The target is a Pseudomonas protein of the Tir chaperone (CesT) family.

Target sequence: MNLSLELRKRCGLYRSLAPPDPLDALQHCLLDDLRIAVERREDRLHLLTLDGDPCTLEYADGYRVSRALQGVGHIAVRHWQQLNLSLCRSHMSIDCQETTPVVRGLIRPAHSPEQVLRELTTFFNLSSAAKHSAD

Starting nanobody, numbered sequentially along the chain: EVQLVESGGGLVQPGGSLTLSCAASGFTFSDEDMAWYRQAPGKKRELVAAISSEGSTNYMDSVKGRFTISRDNAKNSVYLQMNSLRAEDTAVYYCARVNRRLMLIGSWGQGTLVTVSS

Structure prediction before any mutation:
């Protein structure tokens, strides 16, 4: 193993010779193109929305995104069920089993990087609409 | 490396004024949307004011008419003029670069403490 190549990989300076990792590729796009604060911890990317909701991204046969909806009060069961029905068409769901609701989305593999960013934009817009409807 | 450095915080009497400054580096400042957030002890960080790259501004209701956000692209700086300060304005104030397309935080600084003593 070339020692200079190993040091460059450890510092993130040598991306062109390593096989692309889908999380590394997405992190690179978010950091370099969109200048988003993204922290990688093991197999997850960590992000923060404008209203302070923690989000994670992971890859398991597609990108799986989650957003914890902070500061959402009590939601009536009927309203929660209607939110889930409306989200289902976008491959999204809301899990209200814990005190903090979590919105989840799936972005299937074979999408271009541009398509992945478009679907993430859709996820954040729809989850924000769902959050505001819970008022 | 992106850096946002806040300054201008301090102790002020109710009804007083402060100007917060944020010096930005490591990105093309004139292309970015900027915001001020604040966090009081034991509370969530909340948006106070935002200014788009084109100069459009937005404020939380409780600070409208008292606070003014502005930017100086020649100095890579964003400002928050705070007038008629109240005890409830006591918080650490954070400068942030934001991405409104994805609704995500781009970066923020270490914060500057504002204390309004009653």
């Amino acid at each position: 193993m070339n020692l200079s190549l190993e040091l460059r990989k450890r510092c993130g300076l040598y991306r062109s010779l390593a096989p692309p990792d889908p999380l590394d590729a997405l992190q690179h796009c978010l950091l370099d193109d969109l200048r988003i604060a993204v922290e990688r911890r093991e197999d997850r990317l960590h992000l923060l929305t404008l209203d302070g909701d923690p989000c994670t991204l992971e890859y398991a046969d597609g990108y799986r995104v989650s957003r914890a909806l902070q500061g959402v009060g009590h939601i009536a069961v009927r309203h929660w069920q209607q939110l889930n029905l409306s989200l289902c068409r976008s491959h999204m769901s809301i899990d209200c089993q814990e005190t903090t609701p979590v919105v989840r989305g799936l972005i299937r593999p074979a999408h271009s990087p541009e398509q992945v960013l478009r679907e993430l934009t859709t996820f954040f817009n729809l989850s924000s609409a769902a959050k505001h409807s819970a008022d | 490396e992106v850096q946002l450095v806040e300054s201008g915080g301090g102790l002020v009497q109710p009804g007083g004024s402060l100007t917060l400054s944020c010096a930005a580096s490591g990105f093309t400042f004139s292309d970015e949307d900027m915001a001020w957030y604040r966090q009081a002890p034991g509370k969530k960080r909340e948006l106070v004011a935002a200014i788009s790259s084109e100069g459009s501004t937005n404020y939380m209701d409780s600070v409208k008419g008292r606070f003014t956000i502005s930017r100086d692209n020649a100095k890579n700086s964003v400002y928050l003029q705070m007038n008629s300060l109240r005890a409830e304005d006591t918080a650490v104030y954070y400068c942030a670069r934001v991405n409104r397309r994805l609704m995500l935080i781009g970066s923020w600084g270490q914060g500057t403490l504002v204390t309004v003593s009653s």

All structures and mutation effects described here come from computational predictions, not measurements.

The binder's L102, in CDR3, rests against the target's I36, L120 and T121. What does L102D do?

Prediction: It diminishes binding sharply, and the starting design remains the incumbent. No reliable bound arrangement emerges, probably because a charged aspartate is costly to bury in this largely hydrophobic patch.

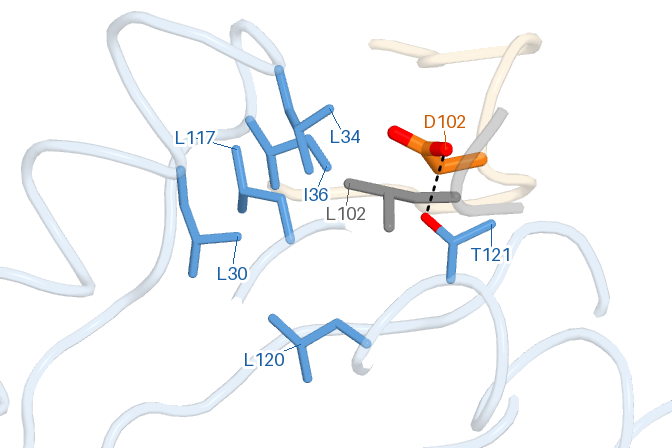
L102D, with the old side chain gray, the new one orange and target residues, including I36, L120 and T121, blue. Here and below, any dashes link polar atoms that lie close in one sampled model; a bond that most other predictions lack is treated as absent in the text.

The binder's G106 shares a backbone hydrogen bond with target A37. How does G106N fare?

Prediction: Binding is greatly diminished, so glycine stays. The complex cannot be modelled with confidence; a polar amide may be poorly accommodated beside target I36.

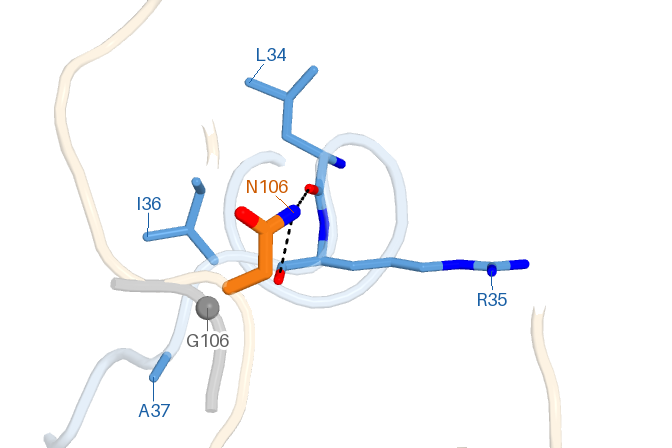
G106N beside target L34, R35, I36 and A37.

The binder's M103 pairs its backbone with target L50 and touches L50, N125 and S128. What follows from M103Q?

Prediction: The mutation boosts binding and enters the incumbent. Glutamine keeps the backbone bond, though the packing contacts drop away. Its amide may suit the polar N125 and S128 better, but no steady bond to them appears in this trial.

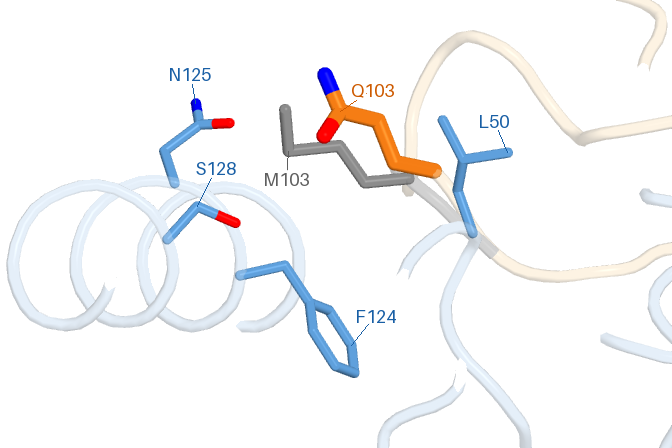
M103Q with target L50, F124, N125 and S128.

Back at the binder's G106, the backbone partner of target A37, what about G106A?

Prediction: Binding is essentially unchanged, and the incumbent stands. Alanine keeps that bond and touches target I36, while binder I105 loses its own bond to A37. The gain and loss may cancel.

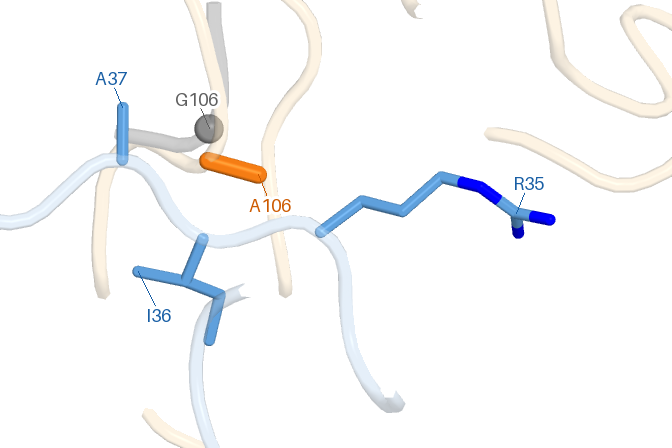
G106A beside target R35, I36 and A37.

How does G106E, which puts an acid at that same position opposite target A37, compare?

Prediction: It strongly diminishes binding and is dropped. The binder has no dependable placement, suggesting, as with asparagine, that polar groups fit badly here.

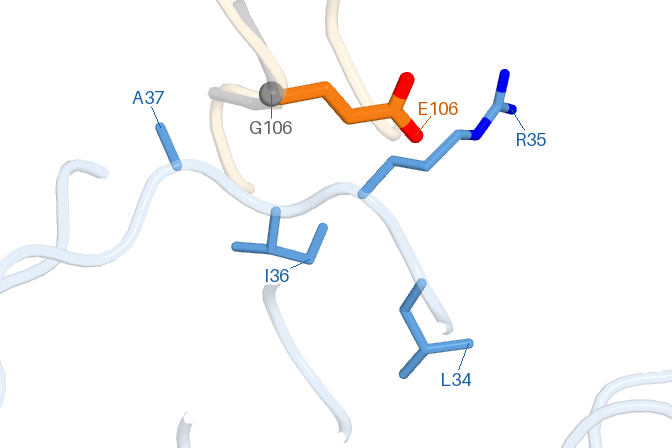
G106E beside target L34, R35, I36 and A37.

The binder's G26, in CDR1, has no lasting contact with the target. What is the effect of G26P?

Prediction: Binding stays about level, and the mutation is not kept. Proline makes no lasting contact either, which probably explains the indifference.

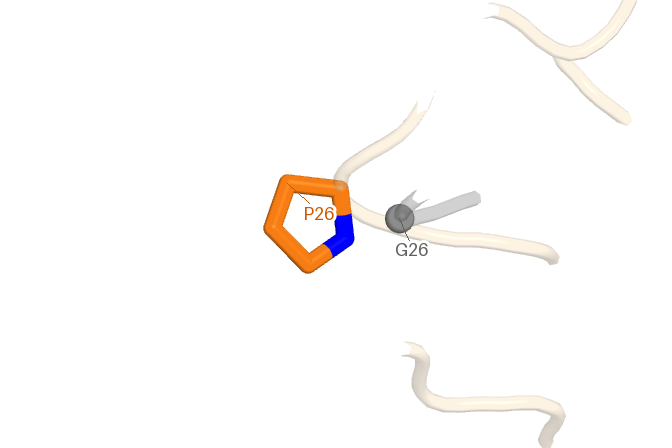
G26P, with no target residue near enough to draw.

The binder's R101 grazes target L117, R118 and T121. Its I105 forms backbone bonds with target A37 and L48 and lies against L48 and L50. What does R101E/I105Q do?

Prediction: Together they boost binding, and both join the incumbent. E101 hydrogen-bonds to target S4 and touches L7. Q105 keeps the backbone bonds and L48 contact, trading L50 packing for a hydrogen bond to the backbone of target T49. Binder G106 loses its bond to A37. This trial alone cannot apportion the credit.

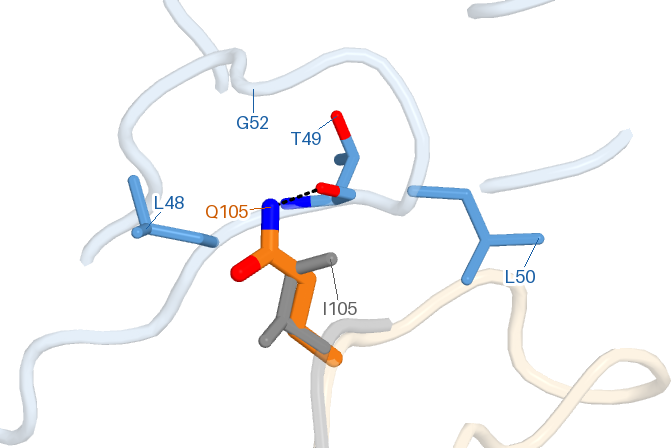
I105Q with target L48, T49, L50 and G52.

The binder's Q105 now reaches the backbone of target T49. What happens when Q105I restores isoleucine while E101 stays?

Prediction: Binding hardly moves, so the incumbent keeps Q105. The T49 bond goes, while packing against target L50 and the bond from binder G106 to A37 return. Since the two residues serve about equally, R101E probably supplied the previous gain.

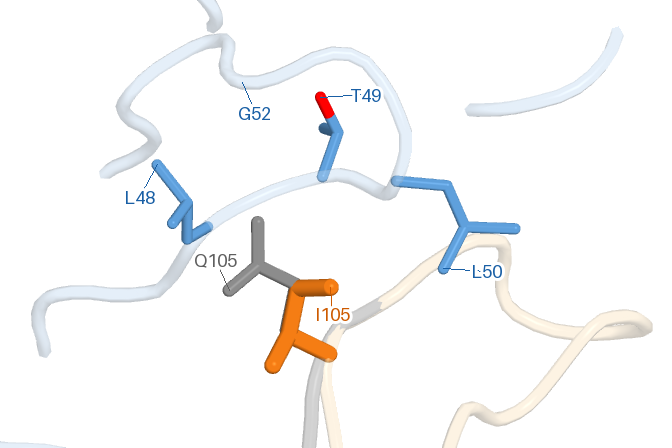
Q105I with target L48, T49, L50 and G52.

And if Q105H replaces that glutamine, with its bonds to target A37, L48 and T49?

Prediction: Binding is heavily diminished, and Q105 stays. Histidine retains the backbone pairing and L48 contact, but has neither glutamine's T49 bond nor isoleucine's L50 packing. Binder Q103 also loses packing against L50. These losses may contribute, though they hardly explain so large a drop.

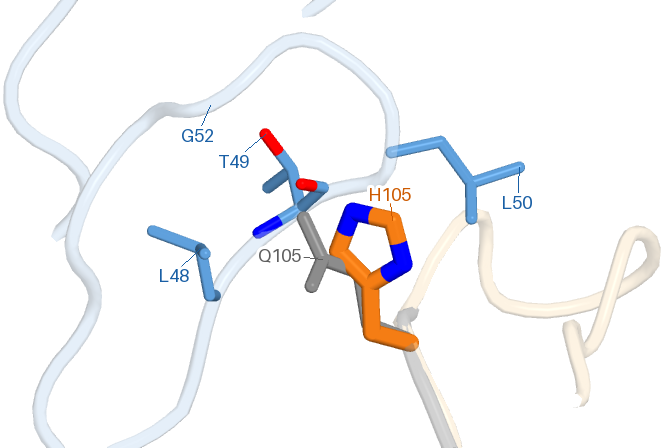
Q105H with target L48, T49, L50 and G52.

The binder's V98, in CDR3, leans on target L50. What comes of V98W?

Prediction: Tryptophan diminishes binding severely and is discarded. No convincing complex forms, plausibly because the large ring cannot fit where valine sits.

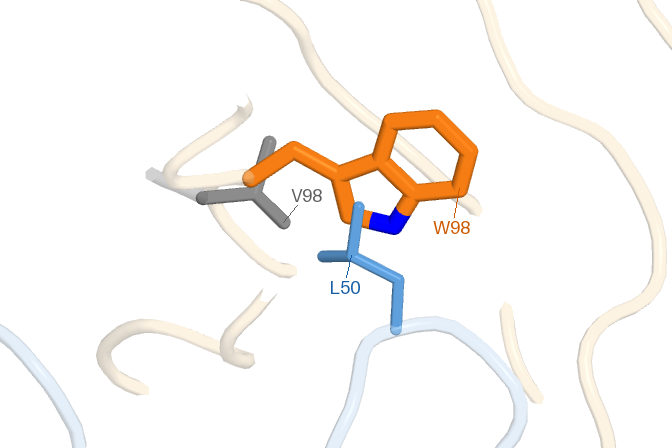
V98W next to target L50.

The binder's L104 nestles among target I36, L47, T49 and F124, while its G106 now only brushes R35, I36 and A37. How does L104I/G106F fare?

Prediction: The pair diminishes binding, leaving the incumbent in place. I104 keeps I36 and F124 but exchanges L47 and T49 for L48, and F106 touches I36. Binder Q105 loses its backbone bond to A37, and binder R97 parts from R35. Disturbed backbone pairing may be responsible, but neither mutation can be singled out.

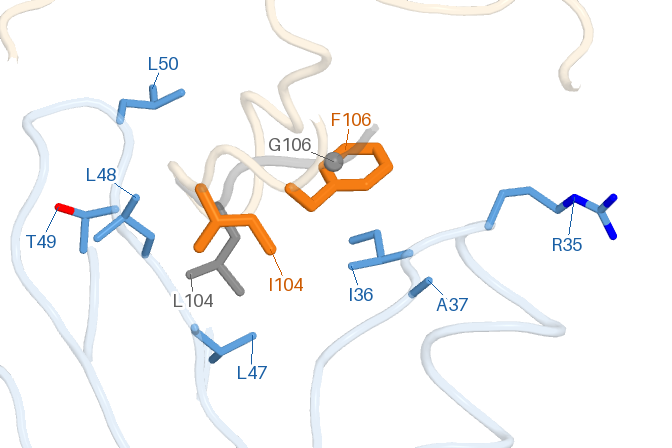
L104I/G106F among target residues including I36, A37, L47, L48 and T49.

The binder's F27, in CDR1, makes only glancing contact with target R35. What does F27E bring?

Prediction: It boosts binding and is carried forward. Glutamate makes no persistent contact, and binder L104 loses touch with target L47, so the contacts do not explain the gain. Longer-range attraction to the positive R35 is one possibility.

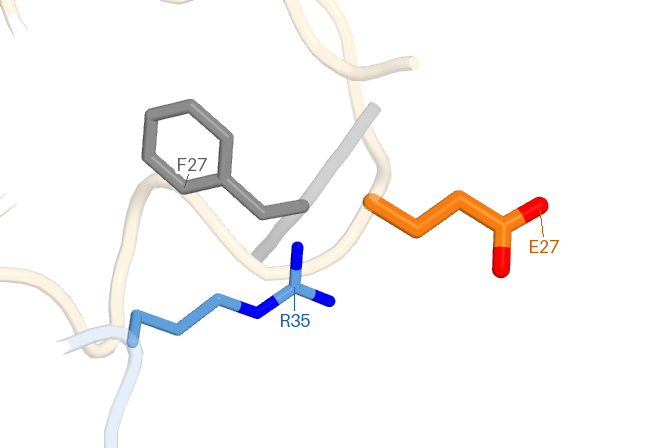
F27E near target R35.

In this incumbent, the binder's L104 touches target I36, T49 and F124. What is the result of L104Y?

Prediction: Binding is diminished by a wide margin, and leucine stays. The binding mode becomes uncertain; the longer, hydroxyl-tipped ring probably overfills this hydrophobic site.

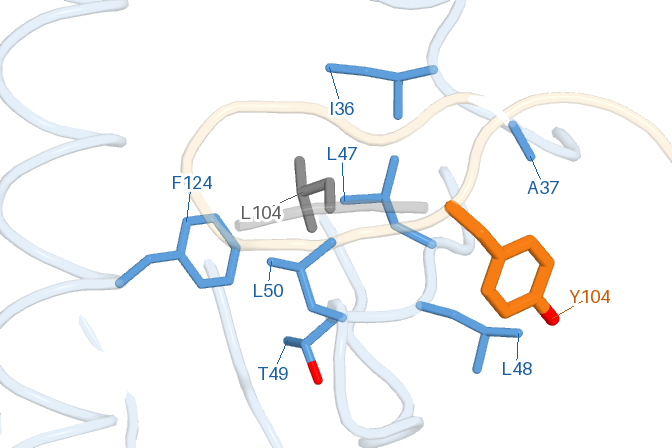
L104Y laid onto the earlier design's pose, with target residues including I36, T49 and F124.

What if L104P instead replaces the leucine between target I36, T49 and F124?

Prediction: Proline also diminishes binding drastically and is rejected. No trustworthy pose results. Its ring may distort the backbone between binder Q103 and Q105, both paired with the target, and it lacks leucine's reach.

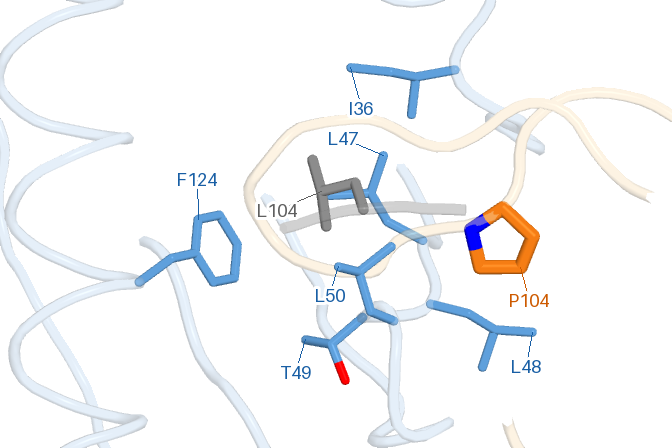
L104P laid onto the earlier design's pose, with target residues including I36, T49 and F124.

The binder's R100, in CDR3, scarcely reaches target L50. How does R100L compare?

Prediction: Binding is boosted, making this the new incumbent. Leucine settles against L50, probably extending the hydrophobic cover that binder V98 provides there.

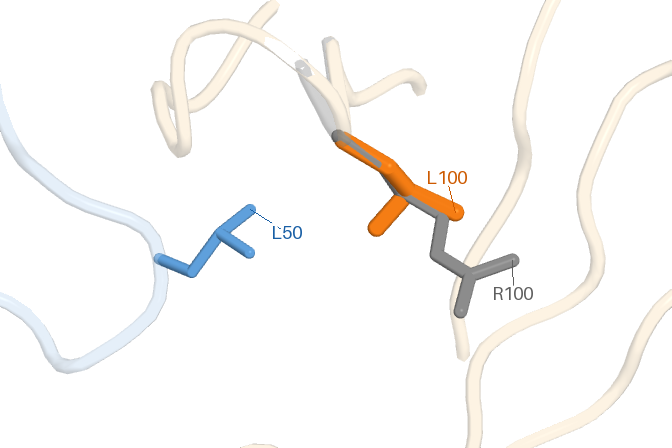
R100L next to target L50.

The binder's L102 now lies against target L120 and T121. What does L102N do?

Prediction: It diminishes binding, so leucine is retained. Asparagine keeps T121 but loses L120, and binder Q103 loses contact with target F124, although the backbone of binder E101 gains a hydrogen bond to target N125. As with aspartate, a polar group seems a poor substitute for hydrophobic packing.

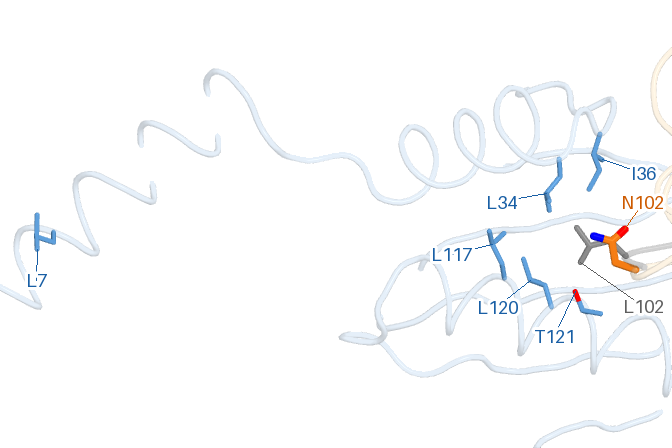
L102N among target residues including I36, L117, L120 and T121.

The binder's E32, in CDR1, lightly brushes target R35. What follows from E32L?

Prediction: Binding is much the same, and the incumbent holds. Leucine lies against R35 and binder E27 gains a salt bridge to it, while binder K44 loses a hydrogen bond to target Q70. These changes may offset each other.

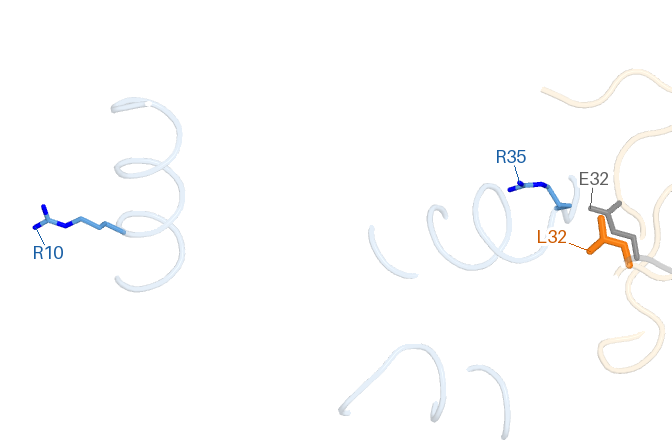
E32L near target R10 and R35.

The best design of the series carries F27E/R100L/R101E/M103Q/I105Q, a combination predicted to boost binding greatly over the start, with a confidently modelled interface.

Final sequence: EVQLVESGGGLVQPGGSLTLSCAASGETFSDEDMAWYRQAPGKKRELVAAISSEGSTNYMDSVKGRFTISRDNAKNSVYLQMNSLRAEDTAVYYCARVNLELQLQGSWGQGTLVTVSS

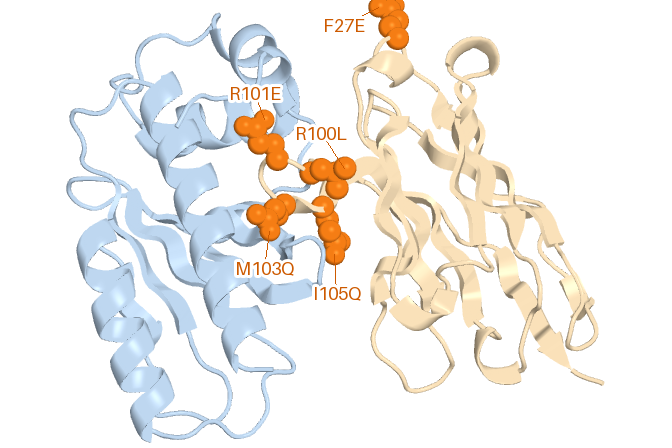
The whole final complex, with the target pale blue, the binder pale orange and side chains that differ from the start as orange spheres.

Against this target, the predictions favor a CDR3 that pairs its backbone with target A37, L48 and L50 through binder positions 103 and 105. Glutamine suits 103, where in the final model it also hydrogen-bonds to target N125 and S128, and either glutamine or isoleucine suits 105. Moderately sized aliphatic side chains supply much of the packing: binder V98 and L100 on target L50, binder L102 on target L120 and T121, and binder L104 among target I36, L47, T49 and F124. The binder's Y37, K44, R97 and N99 also make contact, but no alternatives are tested there.

At the edges, the predictions favor glutamate at binder positions 27 and 101, although neither holds a steady contact in the final model, and position 106 does best with glycine or alanine. They argue against aspartate or asparagine at 102, asparagine or glutamate at 106, tryptophan at 98, tyrosine or proline at 104, and histidine at 105.